Student: How does an antibody grip a surface that mixes positive and negative charges with exposed nonpolar side chains? That is the problem at this site on an AB hydrolase-1 domain-containing protein from Pseudomonadota.

The target sequence is: MQAILVHGMGRTPLSMLLLARRLRAKGIEPALFGYSAALEGWERCRTRLRRFIEMRLSDGNFVAIGHSLGCVLIRAVAADLQIKPRACFFLAPPAVEPHVA

The starting antibody Fv is: VH: EVQLLESGGGLVQPGGSLRLSCAASGLSEKVPGSTWVRQAPGKGLEWVSGIIAYGGYIYYADSVKGRFTISRDNSKNTLYLQMNSLRAEDTAVYYCAKRPRLASPFDYWGQGTLVTVSS VL: DIQMTQSPSSLSASVGDRVTITCRSSQGISDYLAWYQQKPEKAPQSLIYAADELESGVPSRFSGSGSGTDFTLTISNLQPEDFATYYCQQSKKPPYTFGGGTKVEIK

Structure prediction before any mutation:
Amino acid sequence: MQAILVHGMGRTPLSMLLLARRLRAKGIEPALFGYSAALEGWERCRTRLRRFIEMRLSDGNFVAIGHSLGCVLIRAVAADLQIKPRACFFLAPPAVEPHVA
Amino acid sequence: EVQLLESGGGLVQPGGSLRLSCAASGLSEKVPGSTWVRQAPGKGLEWVSGIIAYGGYIYYADSVKGRFTISRDNSKNTLYLQMNSLRAEDTAVYYCAKRPRLASPFDYWGQGTLVTVSS
Amino acid sequence: DIQMTQSPSSLSASVGDRVTITCRSSQGISDYLAWYQQKPEKAPQSLIYAADELESGVPSRFSGSGSGTDFTLTISNLQPEDFATYYCQQSKKPPYTFGGGTKVEIK
Repeated sequence: MQAILVHGMGRTPLSMLLLARRLRAKGIEPALFGYSAALEGWERCRTRLRRFIEMRLSDGNFVAIGHSLGCVLIRAVAADLQIKPRACFFLAPPAVEPHVA
Repeated sequence: EVQLLESGGGLVQPGGSLRLSCAASGLSEKVPGSTWVRQAPGKGLEWVSGIIAYGGYIYYADSVKGRFTISRDNSKNTLYLQMNSLRAEDTAVYYCAKRPRLASPFDYWGQGTLVTVSS
Repeated sequence: DIQMTQSPSSLSASVGDRVTITCRSSQGISDYLAWYQQKPEKAPQSLIYAADELESGVPSRFSGSGSGTDFTLTISNLQPEDFATYYCQQSKKPPYTFGGGTKVEIK
């Protein structure tokens, strides 16, 4: 089982490091994605996340975990993925309930 | 090191059958795509069939649909192509090709096995 | 099925030249486009994936560009070892069709 972790606005991948350590302790292999919507633009962030996921999947069995803006990015990318995540977990999403992709 | 080894090619009469094998080593059986690609003498590459989405879907080119059957044996990490009702236009070198990641091209190719369909 | 139209079918060039090969898809394929090099009596080898990402170990004189339907492979500073046939392939939707190939001949 792999997990893709997407941080929130104004944050870095390090903000999810404790969660990544907890997942690894449970046998789930985490991958932390880093982006800046302000510096890159939204469409580049979407393309980079899609490529990041598709380059790292080993058996297609994964979950996506987002915090804040990262939840919005995961939802935007999920429509473009060749393989859907088994589940999406959204931590403190902006005004929208988490969805399973 | 990853190696793909095709076998089972040869000379066969029209209407005959052959079964091709592709044994893989150094590569997981859980790959997003395992495919057969053929190349007729002096011609370009033609995608024939594949097991894609980590085994979730099987596809065939229209030119072979109904005559060819792709399968695999995960315990042997081996891909098969059962070719029935062979025609002269099926004469080609048949390659096994595998992609290690969804974003990857088909990075791994075997050496090819020649199938000749002739009276 | 997504048709891949590749041009030119052949070209001749000198060592040191810049050559350009184009590939057009009949439908939008985003960046799901790869380029392969094939030398005589050898299996194809991957050069570029995701339209513009260079495979590990591929010389930097190779580059790819494009998105959607129009794609380009460029070889700058052509070398004798670049004599080969080049193919594009889409991986958006099966069947994963190839272009017709471009044979690059060194003058």

Tutor: Charges need partners to compensate for the water they lose, and nonpolar groups need a close fit. Here Arg50, Arg51, Glu54, Met55, Arg56 and Asp80 lie in helices, while Leu57, Ser58, Asp59, Gln82 and Ile83 lie in loops. Every structure and outcome we discuss is computed, not measured.

Antibody residues carry VH or VL, and unprefixed residues belong to the target. Numbering runs sequentially along each chain. Each candidate is compared with the parent sequence, meaning the best design so far.

Student: Which direction does predicted binding move with VL p.Tyr49His?

Tutor: Nowhere; it stays about flat. This framework tyrosine rests against Met55, which the smaller histidine only grazes. Hydrogen bonds appear from VH Arg101 and VL Tyr32 to the target backbone, perhaps offsetting that loss. The parent sequence stays.

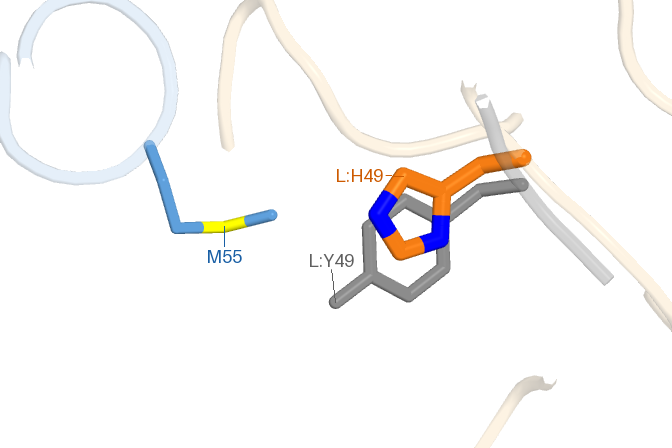
VL p.Tyr49His beside target Met55, with the old side chain gray, the new one orange and the target blue. These views use one predicted model apiece and draw its polar contacts as dashes; a bond that most other predictions lack is treated as absent in the text.

Student: Briefly: VH p.Tyr57Asn and predicted binding?

Tutor: Improves it, so the mutation is carried forward. Neither residue at this CDR-H2 position makes steady contact with the target, so the contacts do not explain the gain.

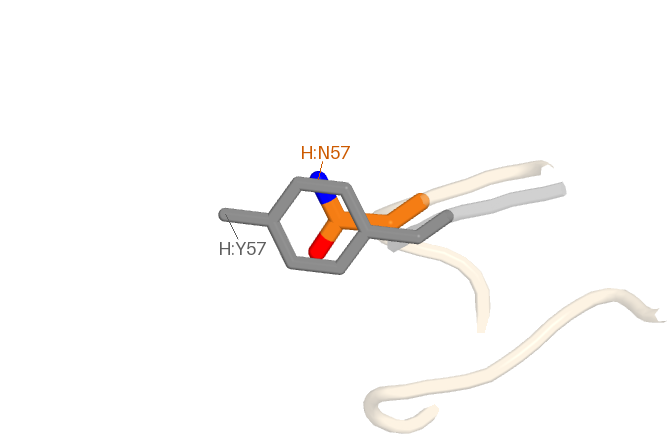
VH p.Tyr57Asn, with no target residue near enough to be drawn.

Student: Does VH p.Tyr54Phe raise, lower or preserve predicted binding?

Tutor: Preserves it. The CDR-H2 tyrosine lies against Ser58, Asp59, Gly60 and Ile83. Phenylalanine keeps those contacts and adds Leu57, suggesting that the hydroxyl is dispensable. With no clear gain, tyrosine stays.

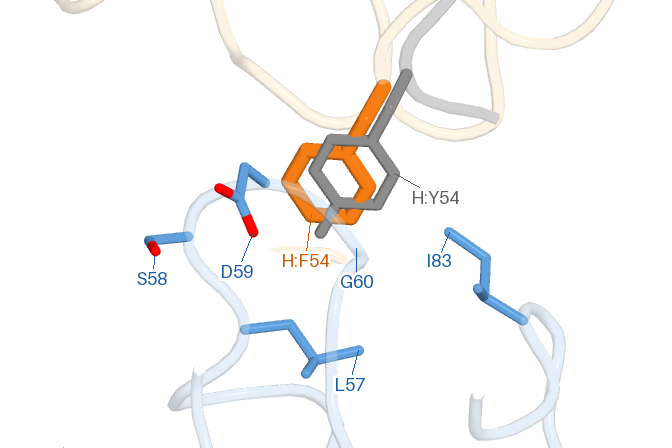
VH p.Tyr54Phe with target Leu57, Ser58, Asp59, Gly60 and Ile83.

Student: Is the VH p.Tyr54Arg candidate predicted to bind more tightly than the parent sequence?

Tutor: No; predicted binding is weaker. Arginine touches Asp59 and hydrogen-bonds to its backbone, but forms no salt bridge and gives up Ser58, Gly60 and Ile83. VH Leu102 also loses its packing against Gln82, though it gains a backbone bond to Leu57. A flat ring probably covers this loop better than a flexible, charged chain.

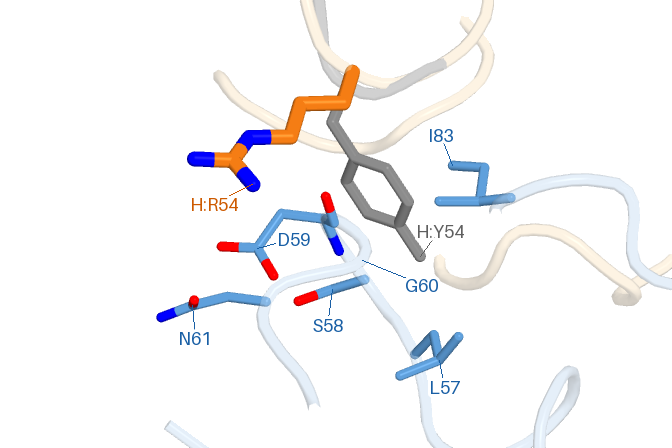
VH p.Tyr54Arg with the target stretch from Leu57 to Asn61, plus Ile83.

Student: What is the expected binding outcome of VH p.Ala103Leu?

Tutor: Probably improved binding. In CDR-H3, alanine touches Glu54 and Met55 and makes a backbone-to-backbone hydrogen bond with Glu54. Leucine retains all that and also reaches Arg51. Charged side chains have nonpolar stems, so leucine plausibly fills a space between those stems and the methionine. It joins the parent sequence.

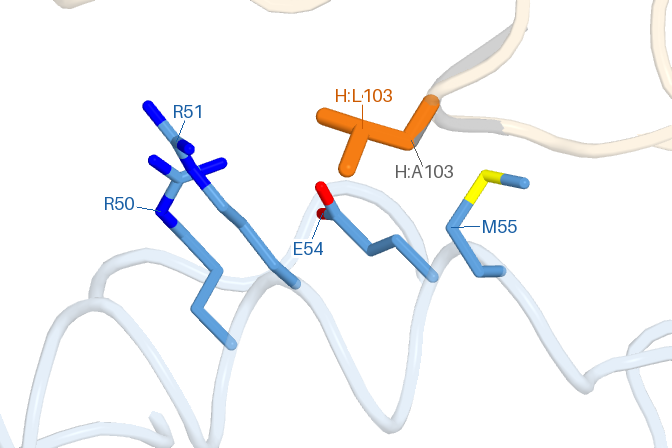
VH p.Ala103Leu with target Arg50, Arg51, Glu54 and Met55.

Student: Which way does predicted binding move with VH p.Leu102Ala?

Tutor: Downward, so leucine stays. This CDR-H3 residue nestles against Glu54, Gln82 and Ile83. Alanine keeps the backbone bond to Glu54 but loses both packing and a hydrogen bond with Gln82. VL Ser91 and VL Lys92 pick up hydrogen bonds with Gln82, which apparently cannot replace the missing nonpolar bulk.

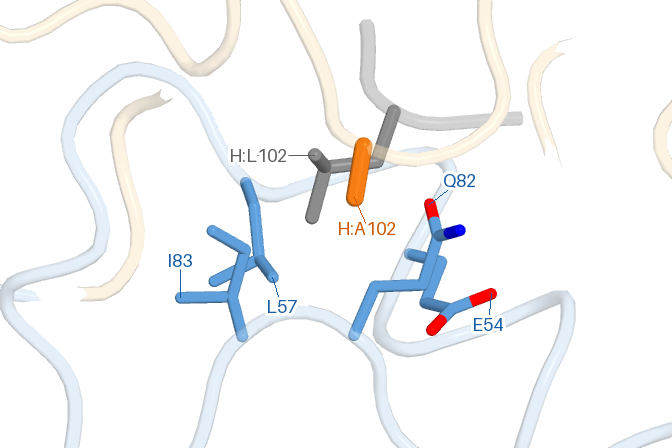
VH p.Leu102Ala with target Glu54, Leu57, Gln82 and Ile83.

Student: Briefly: VL p.Lys92Arg and predicted binding?

Tutor: No real effect. The CDR-L3 lysine has no steady target contact in this parent sequence, and arginine merely brushes Asp80. Opposite charges are close, but no salt bridge forms, and the mutation is not kept.

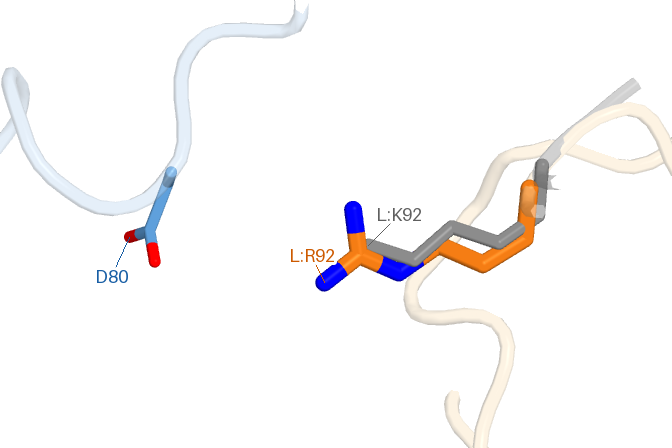
VL p.Lys92Arg near target Asp80.

Student: Indicate whether VH p.Pro32Tyr raises, lowers or preserves predicted binding.

Tutor: Raises it, and this becomes the parent sequence. The CDR-H1 proline has no lasting contact, whereas tyrosine reaches Ser58. VH Arg101 and VH Leu102 now press against Leu57, and the latter bonds to its backbone. Meanwhile VH Tyr54 lets go of Ser58, Gly60 and the Leu57 backbone. The gain may come from this rearrangement as much as from the new ring's own contact.

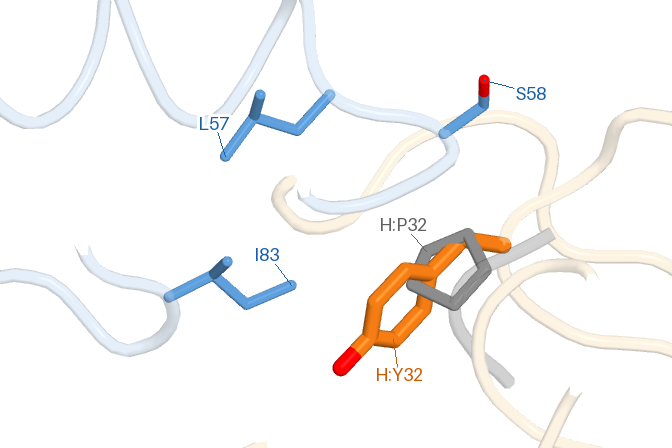
VH p.Pro32Tyr with target Leu57, Ser58 and Ile83.

Student: In this new setting, is VH p.Leu102Ala predicted to bind more tightly than the parent sequence?

Tutor: No; predicted binding is again weaker. Leucine now touches Leu57 as well as Glu54, Gln82 and Ile83. Alanine makes backbone bonds with Glu54 and Leu57 but loses the Leu57 packing, and VL Tyr49 slips off Met55. Despite a few new contacts elsewhere, a methyl group seems too small here.

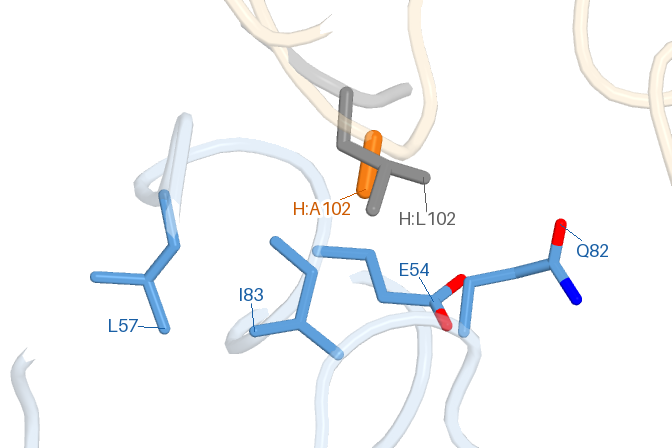
VH p.Leu102Ala in the VH Tyr32 background, with target Glu54, Leu57, Gln82 and Ile83.

Student: What binding outcome is expected from VH p.Lys30Asn?

Tutor: Probably unchanged binding. The CDR-H1 lysine only skims Ser58, while asparagine hydrogen-bonds to it, and VH Tyr54 gains contact with Ile83. Such a bond may simply replace one with water, yielding little. Lysine stays.

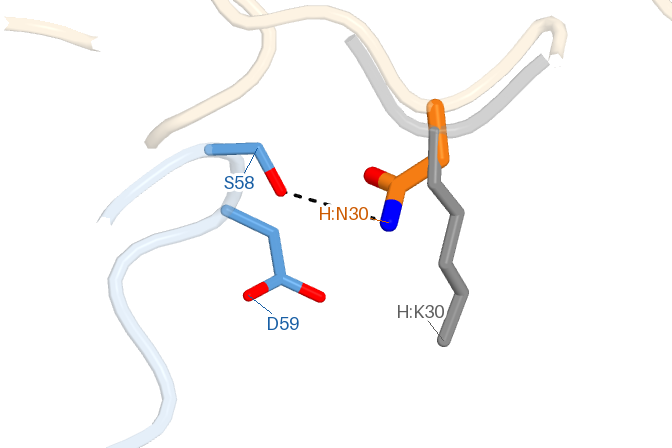
VH p.Lys30Asn with target Ser58 and Asp59.

Student: Which direction does predicted binding move with VH p.Leu103Asn?

Tutor: Sharply downward. Asparagine still touches Glu54 and Met55 but loses Arg51 and the backbone bond to Glu54. Other contacts go too, including VH Tyr32 with Ser58 and VL Tyr49 with Met55. Though similar to leucine in shape, a polar amide probably suits this nonpolar space poorly.

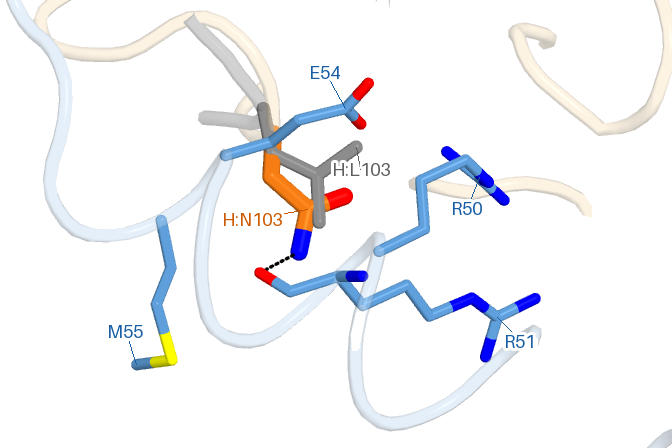
VH p.Leu103Asn with target Arg50, Arg51, Glu54 and Met55.

Student: Briefly: VH p.Val31Gln and predicted binding?

Tutor: Impairs it greatly. Both residues have only a glancing contact with Ser58, so the direct contacts say little. However, VH Tyr32 loses Ser58, VH Arg101 loses Arg56 and VH Leu102 loses Gln82, with smaller changes elsewhere. Valine may help hold CDR-H1 in a shape that supports its neighbors, and it stays.

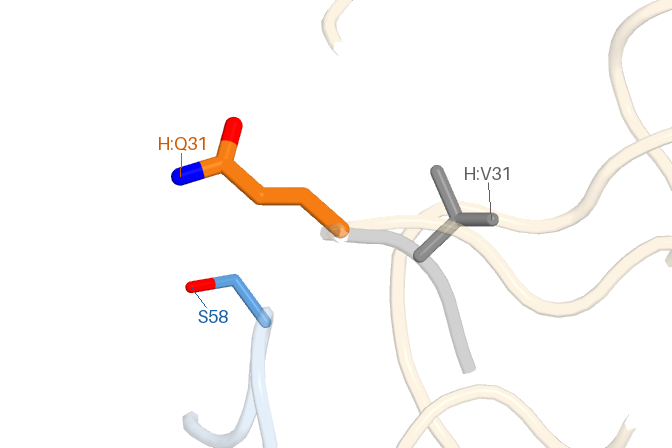
VH p.Val31Gln near target Ser58, with the old binder laid onto the new pose.

Student: Does VH p.Leu103Ile raise, lower or preserve predicted binding?

Tutor: Lowers it. Isoleucine still meets Arg51, Glu54 and Met55, but the backbone bond to Glu54 disappears. VH Tyr32 and VH Arg101 shed contacts along the stretch from Arg56 to Ser58, while VH Tyr54 regains some. Branching next to the backbone may shift CDR-H3, so being nonpolar seems insufficient. Leucine stays.

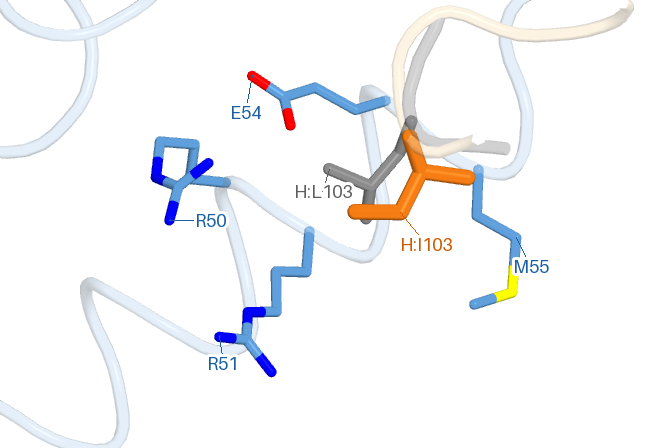
VH p.Leu103Ile with target Arg50, Arg51, Glu54 and Met55.

Student: Is the VL p.Asp31Gln candidate predicted to bind more tightly than the parent sequence?

Tutor: No; predicted binding is far weaker. The CDR-L1 aspartate forms salt bridges with both Arg50 and Arg51, which neutral glutamine cannot do. The candidate has no reliable modelled pose, so its contacts are uncertain, but losing that charge pairing is a likely cause.

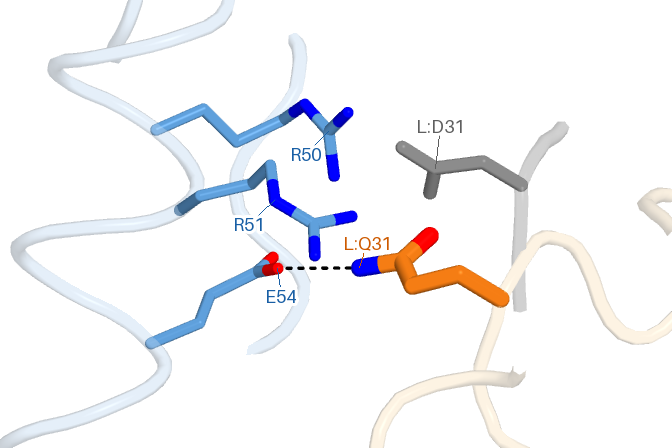
VL p.Asp31Gln with target Arg50, Arg51 and Glu54.

Student: What is the expected binding outcome of VH p.Arg101Trp?

Tutor: Probably unchanged binding. This CDR-H3 arginine lies along Met55, Arg56 and Leu57. Tryptophan covers the same residues and adds Ser58. The position seems to supply surface more than charge, though the extra contact brings no clear benefit. Arginine stays.

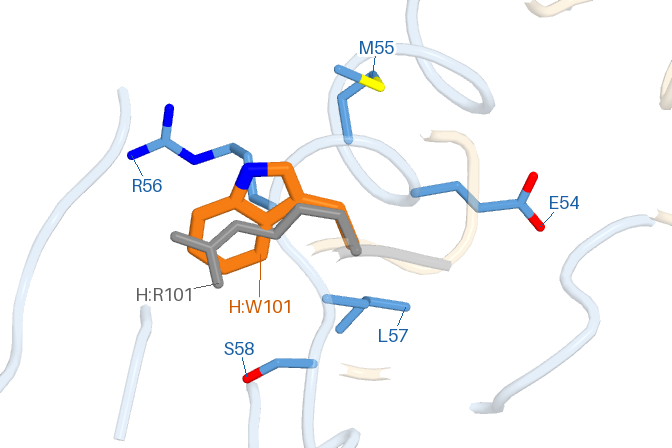
VH p.Arg101Trp with the target stretch from Glu54 to Ser58.

Student: Which way does predicted binding move with VH p.Leu103Ala?

Tutor: Steeply downward. Restoring the original alanine preserves the backbone bond and the contacts with Glu54 and Met55, but Arg51 is out of reach, and VH Leu102 loses Ile83. Of the residues tried here, only leucine both reaches Arg51 and keeps that bond, which may explain its advantage.

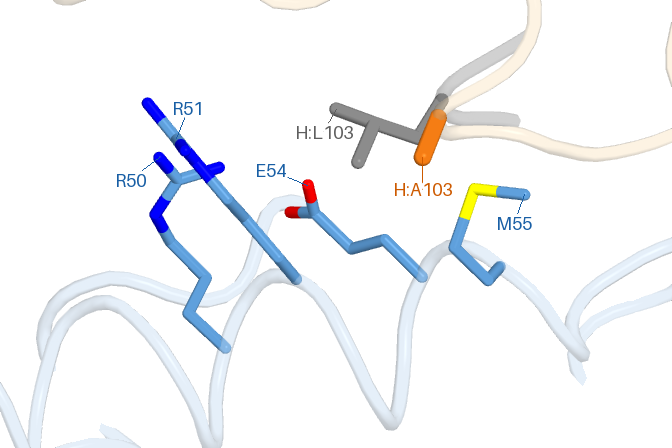
VH p.Leu103Ala with target Arg50, Arg51, Glu54 and Met55.

Student: Briefly: VL p.Lys92Ser and predicted binding?

Tutor: No appreciable effect. In the current parent sequence, lysine hydrogen-bonds to Gln82 through its own backbone, and serine does likewise. That fits a position where the side chain matters little. Lysine stays.

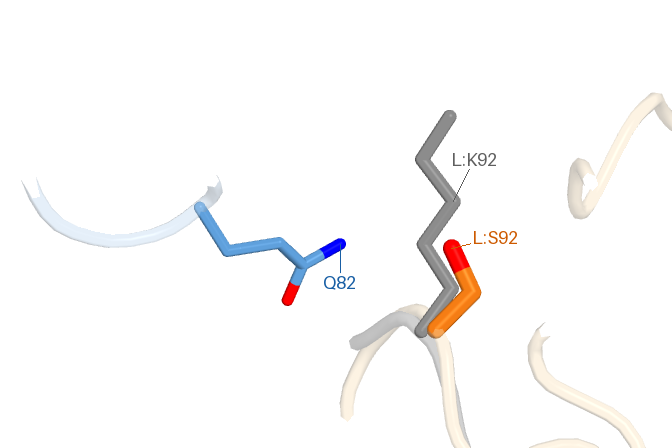
VL p.Lys92Ser beside target Gln82.

Student: Indicate whether VH p.Leu102Val raises, lowers or preserves predicted binding.

Tutor: Preserves it, so the parent sequence stands. Valine gives up packing against Leu57, keeps Glu54, Gln82 and Ile83, and makes backbone bonds with Glu54 and Leu57. Alanine has those same partners yet fares worse, so the contacts alone cannot separate them. Valine's additional carbons presumably fill enough of the space.

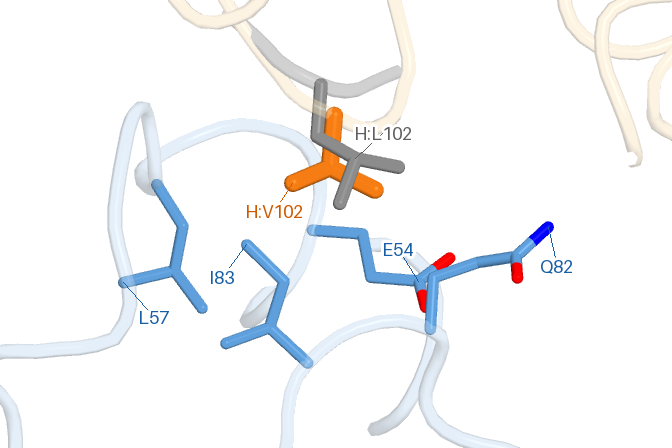
VH p.Leu102Val with target Glu54, Leu57, Gln82 and Ile83.

Student: Which design comes out best overall?

Tutor: The one carrying VH p.Pro32Tyr/p.Tyr57Asn/p.Ala103Leu, with VL unchanged. It is predicted to bind far better than the starting antibody, with moderate confidence in the modelled interface.

Its sequence is: VH: EVQLLESGGGLVQPGGSLRLSCAASGLSEKVYGSTWVRQAPGKGLEWVSGIIAYGGNIYYADSVKGRFTISRDNSKNTLYLQMNSLRAEDTAVYYCAKRPRLLSPFDYWGQGTLVTVSS VL: DIQMTQSPSSLSASVGDRVTITCRSSQGISDYLAWYQQKPEKAPQSLIYAADELESGVPSRFSGSGSGTDFTLTISNLQPEDFATYYCQQSKKPPYTFGGGTKVEIK

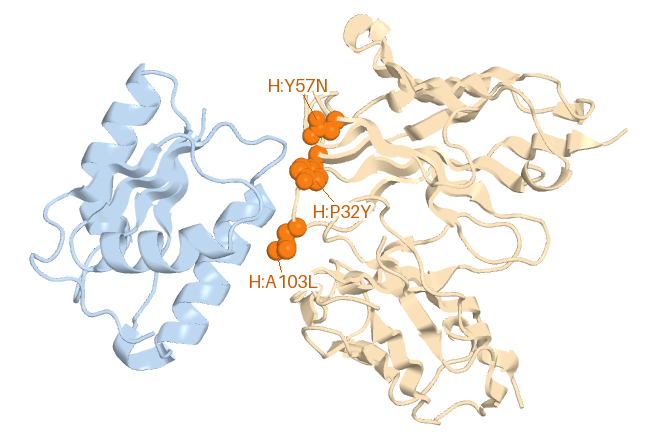
The whole final complex, with the target pale blue, the binder pale orange and the side chains that differ from the start as orange spheres.

Student: So what does this target want from a binder?

Tutor: The predictions favor nonpolar packing from CDR-H3 beside acidic partners for the target's arginines. VH 103 does best as leucine, lying against Arg51, Glu54 and Met55 with its backbone bonded to Glu54. VH 102 needs some nonpolar bulk, leucine or valine, near Gln82 and Ile83. VH 101 accepts arginine or tryptophan.

They also favor keeping VL Asp31 paired with Arg50 and Arg51. VL Asp52 and VL Glu53 form further salt bridges with Arg51, and VL Tyr32 hydrogen-bonds to Arg50 and Glu54, although those positions are untested. Near the target's Ser58 loop, the preference is for valine at VH 31, tyrosine at VH 32 and an aromatic ring at VH 54. Asparagine at VH 57 helps for reasons that remain unclear, while VH 30, VL 49 and VL 92 tolerate the mutations tried.

The predictions argue against alanine at VH 102, against alanine, asparagine or isoleucine at VH 103, against arginine at VH 54, and against glutamine at either VH 31 or VL 31.